The binder covered a surface of the Nitrosomonas ribonuclease P protein component where an N-terminal strand ran beside the C-terminal helix. The strand offered backbone groups for hydrogen bonding, while the helix presented hydrophobic side chains among acidic ones.

The target sequence was: MNFKCQLSGDLLQIYTKPNGLGYARLGLIVSKKFERHATRRNRIKRILRETFRRKRGGDKIKEMDWLIRLRRPMIKSESKGLVTEMQLLMLELSDVTINN

The starting binder, an antibody Fv, was: VH: QVQLQQSDAELVKPGASVKISCKASGYDITNVVFHWVKQKPEQGLEWIGYIYPSNDKIKYNEKFKGKATLTADKSSSTAYMQLNSLTSEDSAVYFCKMRYYNYWGQGTTLTVSS VL: DIVMTQSQKFMSTSLGNRVSVTCKASQNISKYLAWFQQKPGQSPKTLIYSASHRRSGVPDRFTGSGSGTDFTLTINNVQSEDLAEYFCQQLSPSPTTFGGGTKLEIK

Backbone model:
Amino acid sequence: MNFKCQLSGDLLQIYTKPNGLGYARLGLIVSKKFERHATRRNRIKRILRETFRRKRGGDKIKEMDWLIRLRRPMIKSESKGLVTEMQLLMLELSDVTINN
Amino acid sequence: QVQLQQSDAELVKPGASVKISCKASGYDITNVVFHWVKQKPEQGLEWIGYIYPSNDKIKYNEKFKGKATLTADKSSSTAYMQLNSLTSEDSAVYFCKMRYYNYWGQGTTLTVSS
Amino acid sequence: DIVMTQSQKFMSTSLGNRVSVTCKASQNISKYLAWFQQKPGQSPKTLIYSASHRRSGVPDRFTGSGSGTDFTLTINNVQSEDLAEYFCQQLSPSPTTFGGGTKLEIK
Repeated sequence: MNFKCQLSGDLLQIYTKPNGLGYARLGLIVSKKFERHATRRNRIKRILRETFRRKRGGDKIKEMDWLIRLRRPMIKSESKGLVTEMQLLMLELSDVTINN
Repeated sequence: QVQLQQSDAELVKPGASVKISCKASGYDITNVVFHWVKQKPEQGLEWIGYIYPSNDKIKYNEKFKGKATLTADKSSSTAYMQLNSLTSEDSAVYFCKMRYYNYWGQGTTLTVSS
Repeated sequence: DIVMTQSQKFMSTSLGNRVSVTCKASQNISKYLAWFQQKPGQSPKTLIYSASHRRSGVPDRFTGSGSGTDFTLTINNVQSEDLAEYFCQQLSPSPTTFGGGTKLEIK
């Protein structure tokens, strides 16, 4: 895996690498280790995908490959925190991965 | 659980240099962007810059280019800020922080006095 | 550079009241704003980030609102421990900049 740039949040680990494609791509990892119920894993993935789509339409997503991984178990009440954390981590990681 | 522990207060003479440390515990330093902030009494807060140890990216506020030098040691999970050519205007409390998790170090007081 | 303005440097209130601390940005910063509290002799403590997301462990009487250029920190049911200075910080773009602070006095 050639993801050299990464940031950890409370709920998420986020990775990025250049792709040269002119658009952003998204990968998601929600492990059974952290959420055993497939329907709940799919819900988490749906929240993250929708968050990504909204940012993509807002033209703030850097044109890179993004990998987003749940790093611990999450309870239902943390769903708003998930969206907020993803947005802020992506913003900060974009800032530190810009080549000069 | 995450802590940013800064080095102790410093009393130094004008013209000297100091190096302030900020050790992160509870996090892999390669997953952290370290920000530095200056606070003077009655003058508020100023952002100095950041260092991202994972790719050695550093960004300075233009006001602090030449005054501050940011480095990091990945093996000790520690970020450093060196301040050069000290004057009384450099007397302040200096904080390290993580921007979005908003963990602040306890601050390092620097007093520059003859 | 983006200028963050807290127009009231000093506010006075009574226990149990509601106060609103305001912060204005010189440009649209979307929701990328944090509020932090600093008590005398202490390091800052973040209350709210992303304009309205309360940090874990912060009492729910602290709420944040706004987006774009106008932001508000509201403290409901003010308690004696709320005696502090309150700062806003613009989180993006660089350089990140701070409001001048608002000192809250409780009488």

All complexes were modeled, and the binding outcomes were predicted from them rather than measured. Numbering is sequential along each chain. Binder residues carry VH or VL, and residues without a prefix belong to the target. Each variant was compared with the baseline, the best design up to that point.

VH Y52L, in CDR-H2, was predicted to bind worse than the starting design. The tyrosine had spanned strand and helix, touching C5, L7 and V96 and hydrogen bonding to the Q6 backbone. Leucine kept only L7, and nearby VH N55 and VH K57 lost their backbone bonds around the end of the helix. A shorter side chain without a hydroxyl apparently could not bridge the two elements.

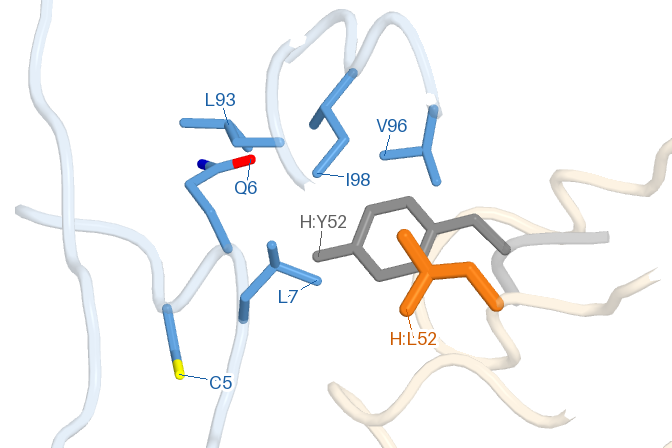
VH Y52L is shown near C5, Q6, L7 and V96, with the old side chain gray, the new one orange and target residues blue. Dashes in these pictures mark polar contacts in a single prediction; a bond that most other predictions lack is treated as absent in the text.

Pairing VH T30N with VH N55F also weakened predicted binding. VH T30 had only grazed Q6, and asparagine found no steady partner. The phenylalanine traded a hydrogen bond to the V96 backbone for contact with K4 and C5. Meanwhile VH Y52 left C5, and VH K57 bonded to the backbone of V96 instead of D95 and I98. The added ring may have disturbed its neighbors, though neither edit was tested alone.

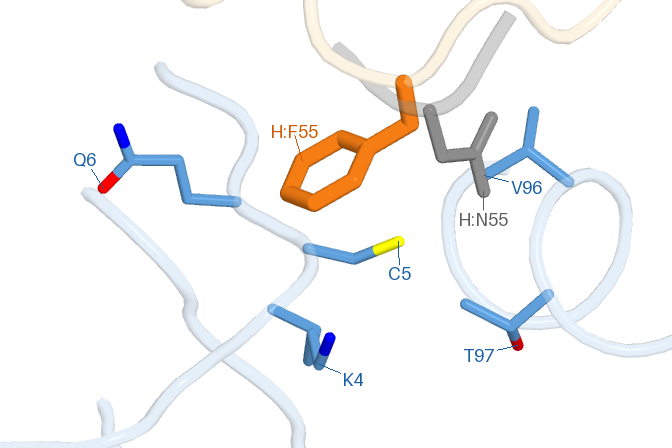
VH N55F is shown with target K4, C5 and V96.

The variant carrying VH Y52M and VH Y100D was predicted to bind far worse. It could not be placed reliably on the target, so its contacts were unknown. The edits removed both the bridging ring and a CDR-H3 ring that had rested on L88, L91 and E92. An aspartate near E92 might also have been repelled.

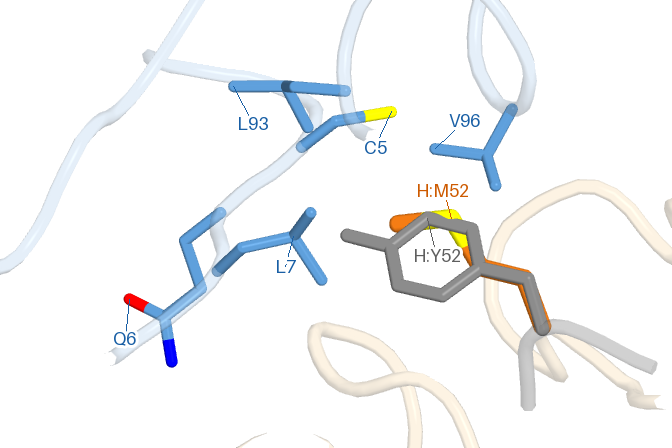
VH Y52M appears beside target C5, Q6, L7 and V96.

With VH K57E and VL S50G, the prediction was for worse binding. Glutamate still touched V96 but could not donate the lysine's hydrogen bonds to the D95 and I98 backbone. VL position 50 skimmed T84 and L88 before and after. The charge reversal seemed the likelier cause, since the exposed carbonyls at a helix's C-terminal end generally favor a positive neighbor.

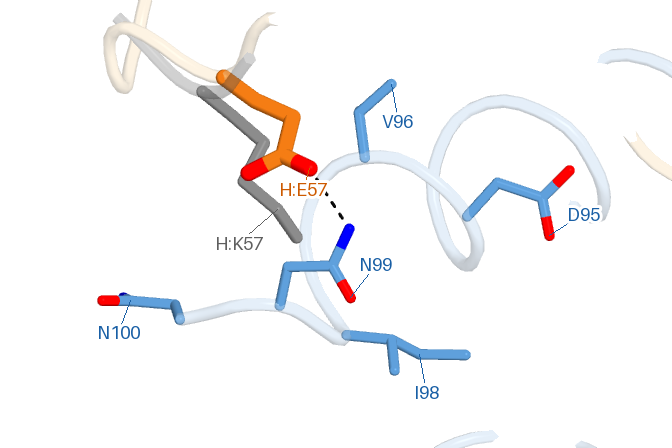
VH K57E is drawn with target D95, V96 and I98.

VL H53E, in CDR-L2, left predicted binding about the same. Glutamate retained the contact with T84 and added K80, though without a salt bridge. Elsewhere VH N55 reached I98 and VL S50 settled against T84, while VL Y49 left L88 and VH K57 lost its bond to I98. These changes may have canceled out, and the edit was not kept.

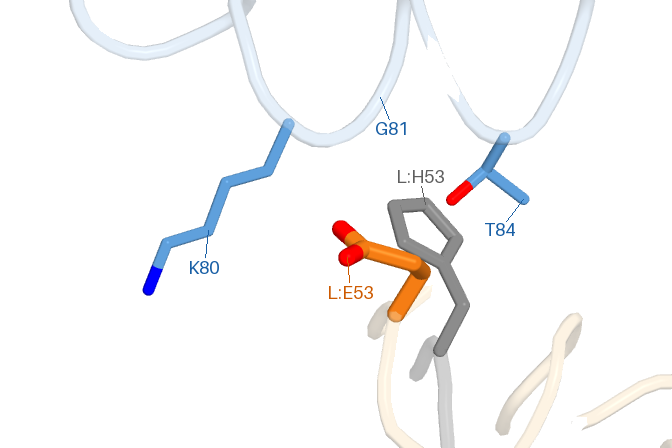
VL H53E is shown near target K80, G81 and T84.

VH T30V together with VH N55Y was predicted to bind far worse. Valine only brushed the strand, and tyrosine lay against C5 and T97 in place of the asparagine's bond to the V96 backbone. VH K57 lost its backbone bonds, and VH R99 its salt bridge to D95. Both aromatic replacements of VH N55 had thus accompanied a disrupted polar network, suggesting that a ring fitted poorly there.

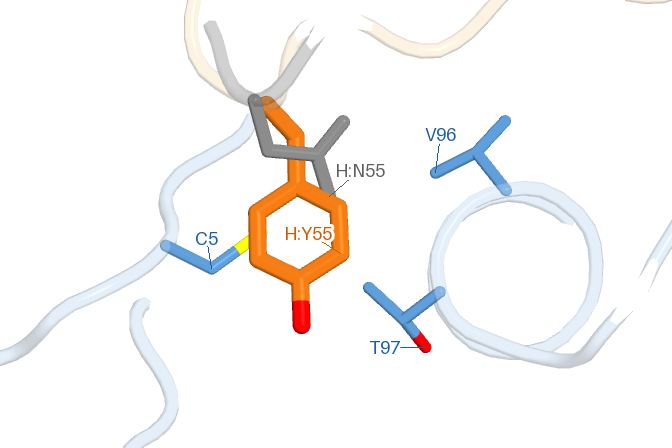
VH N55Y appears with target C5, V96 and T97.

VL S94R, in CDR-L3, made no appreciable difference to predicted binding. Serine had hardly reached D95, whereas arginine lay against it and formed a salt bridge. The contacts did not explain the lack of benefit, although exposed ion pairs often barely repay the cost of shedding water. The starting design remained the baseline.

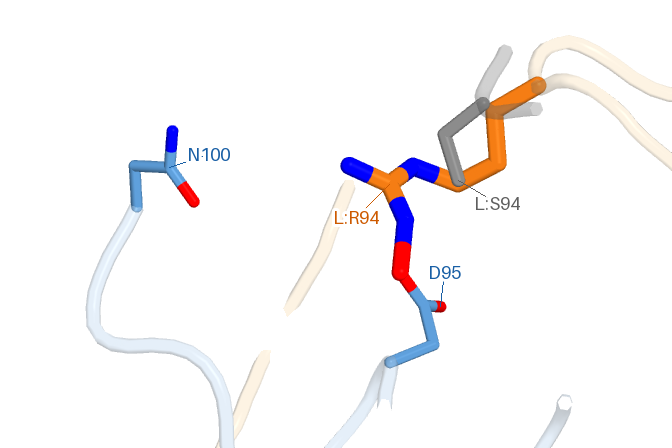
VL S94R is drawn beside target D95 and N100.

VH Y100I was predicted to bind better and became the baseline. The tyrosine's contacts with L88, L91 and E92 gave way to a hydrogen bond from the isoleucine's backbone to E92. VH Y101 gained contact with L88, and VH R99 exchanged its D95 salt bridge for a bond to the S8 backbone. The smaller, branched residue probably helped by letting CDR-H3 seat differently.

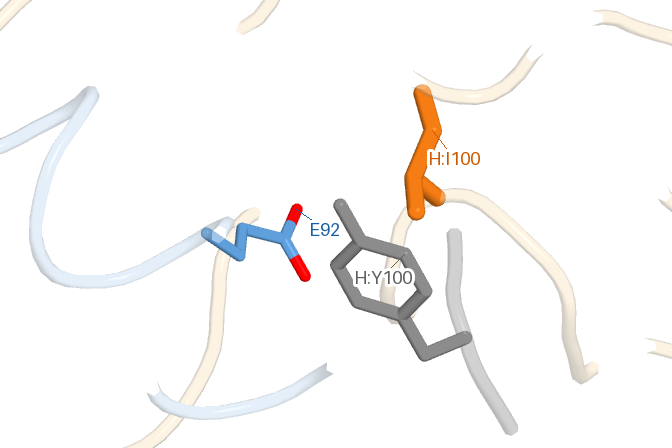
VH Y100I is shown at target E92, with the old binder laid onto the new pose.

Adding VH K57Y and VL Y32R to that baseline made predicted binding far worse. No dependable arrangement of the complex emerged. In the baseline, VH K57 had bonded to the D95 and I98 backbone, while VL Y32 had covered L88 and L91 and hydrogen bonded to K55 and D59. Losing either the lysine's charge or the ring over those leucines could have been responsible.

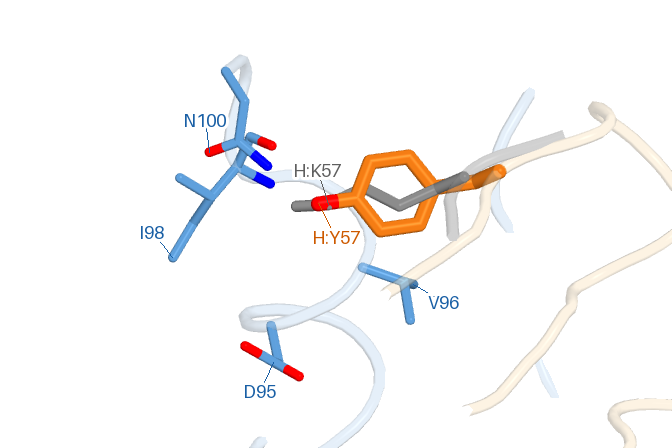
VH K57Y is shown near target D95, V96 and I98, with the variant laid onto the earlier design's pose.

On its own, VH V33H in CDR-H1 was predicted to bind far worse. Valine had fitted against E92 and V96 in the middle of the interface, and the histidine variant had no trustworthy placement. A larger, more polar ring most likely could not be accommodated in that space.

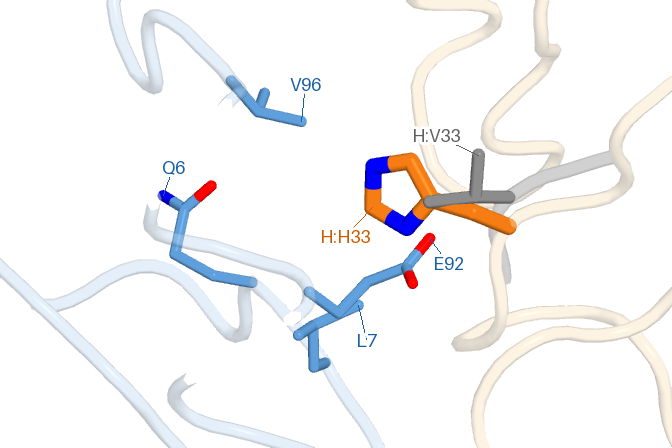
VH V33H appears among target Q6, L7, E92 and V96.

Combining VH V32N with VH S54L improved predicted binding, and both edits were carried forward. Where valine had grazed L7, asparagine hydrogen bonded to the S8 backbone. Where serine had brushed K4, leucine rested on C5. VL L91 also gained L88, although VH Y27, VH N31 and VH Y52 gave up some packing along the strand. Each edit plausibly suited the strand, one meeting its backbone and the other a nonpolar side chain, but their contributions could not be separated.

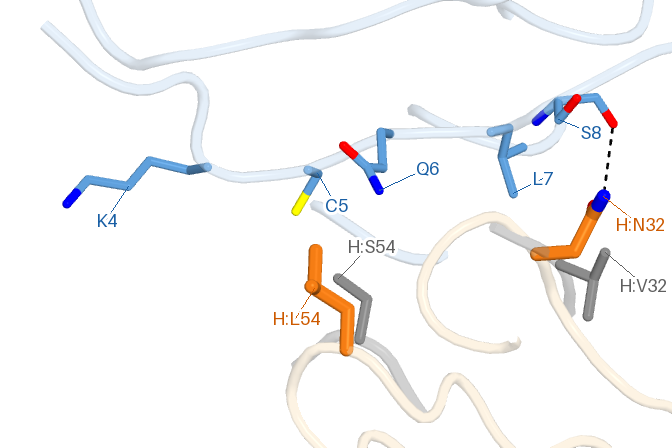
VH S54L and VH V32N are shown along target residues K4 to S8.

For VH Y52Q with VL Y32Q, predicted binding was far worse than for the new baseline. The VH glutamine preserved the Q6 backbone bond and the V96 contact but lost C5, as did VH L54. The VL glutamine held L91 and lost L88. Bonds from VH N31 to Q13 and from VH K57 to D95 also disappeared. Glutamine seemed able to mimic tyrosine's hydrogen bonding but not its broad face.

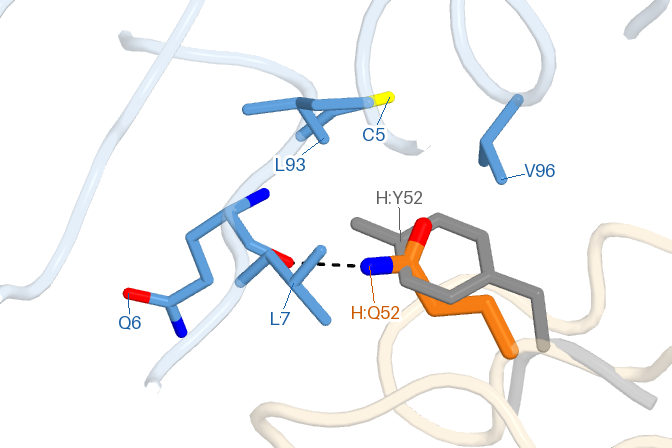
VH Y52Q is drawn with target C5, Q6 and V96.

VH K59Q plus VL S50N was predicted to bind about as well as the baseline and was not retained. Glutamine gave up the lysine's salt bridge to D95, while asparagine drew closer to T84 and L88 and hydrogen bonded to Q87. A loss on one chain may have offset a gain on the other, or neither mattered much.

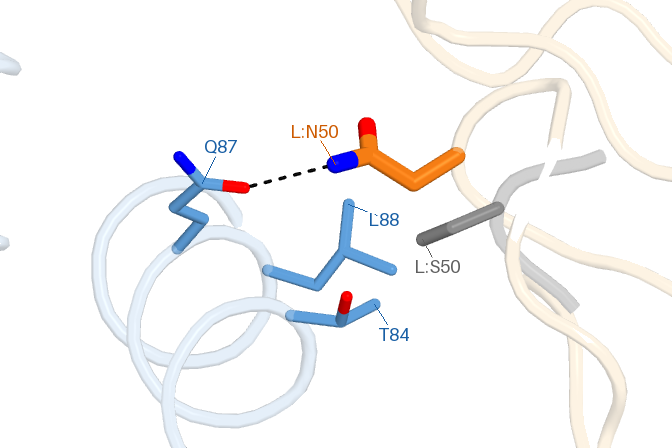
VL S50N appears beside target T84, Q87 and L88.

VH Y52Q, this time paired with VL H53S, was predicted to bind far worse. Glutamine kept only the Q6 backbone bond, and serine replaced the histidine's contacts at G81 and T84 with a hydrogen bond to T84. Along the strand, VH N31 lost Q13, VH N32 lost S8 and VH L54 lost C5. The similar result with a different partner pointed toward the missing VH tyrosine, without isolating it.

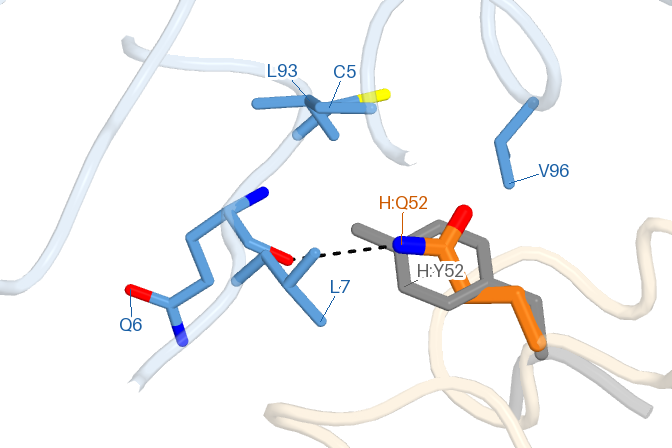
VH Y52Q is shown among target C5, Q6, L7 and V96.

VH Y101R, in CDR-H3, gave worse predicted binding. Tyrosine had leaned on L88, whereas arginine lay against G9 and D10, close to the like charge of R71. The binder shifted, and although VH I100 picked up L88, it lost its backbone bond to E92, and VL Y32 came off L88. Repulsion and the missing ring probably both contributed.

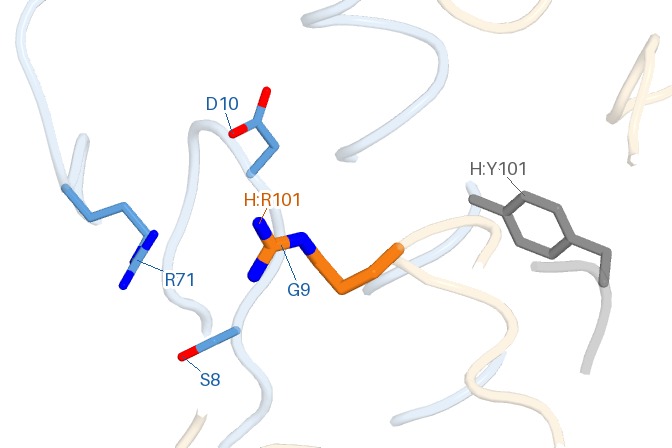
VH Y101R is shown near target G9, D10 and R71, with the old binder laid onto the new pose.

The best design overall carried VH V32N, VH S54L and VH Y100I. It was predicted to bind better than the start, with moderate confidence in its modeled interface.

Its sequence was: VH: QVQLQQSDAELVKPGASVKISCKASGYDITNNVFHWVKQKPEQGLEWIGYIYPLNDKIKYNEKFKGKATLTADKSSSTAYMQLNSLTSEDSAVYFCKMRIYNYWGQGTTLTVSS VL: DIVMTQSQKFMSTSLGNRVSVTCKASQNISKYLAWFQQKPGQSPKTLIYSASHRRSGVPDRFTGSGSGTDFTLTINNVQSEDLAEYFCQQLSPSPTTFGGGTKLEIK

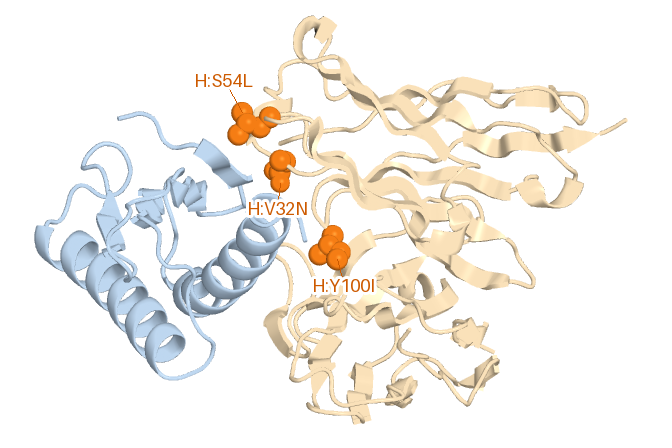
The whole final complex is shown with the target pale blue, the binder pale orange and side chains that differ from the start as orange spheres.

The predictions favored a binder that held strand and helix together. On the strand, that meant hydrogen bonding from VH N31 and VH N32, a nonpolar VH L54 against C5, and especially a tyrosine at VH 52 reaching across to V96. On the helix, they favored a small hydrophobic residue at VH 33, lysine at VH 57 for the backbone carbonyls, and isoleucine over tyrosine at VH 100. Tyrosines at VH 101, VL 32 and VL 49 surrounded L88, and VH Y50 covered D95 and V96.

Single edits argued against leucine at VH 52, histidine at VH 33 and arginine at VH 101. Paired edits cautioned, less directly, against rings at VH 55, acids at VH 57 or VH 100, and replacing VL Y32. New charges at VL 53 and VL 94 brought no predicted gain, so the better prospects lay in backbone hydrogen bonds and closely fitting nonpolar contacts.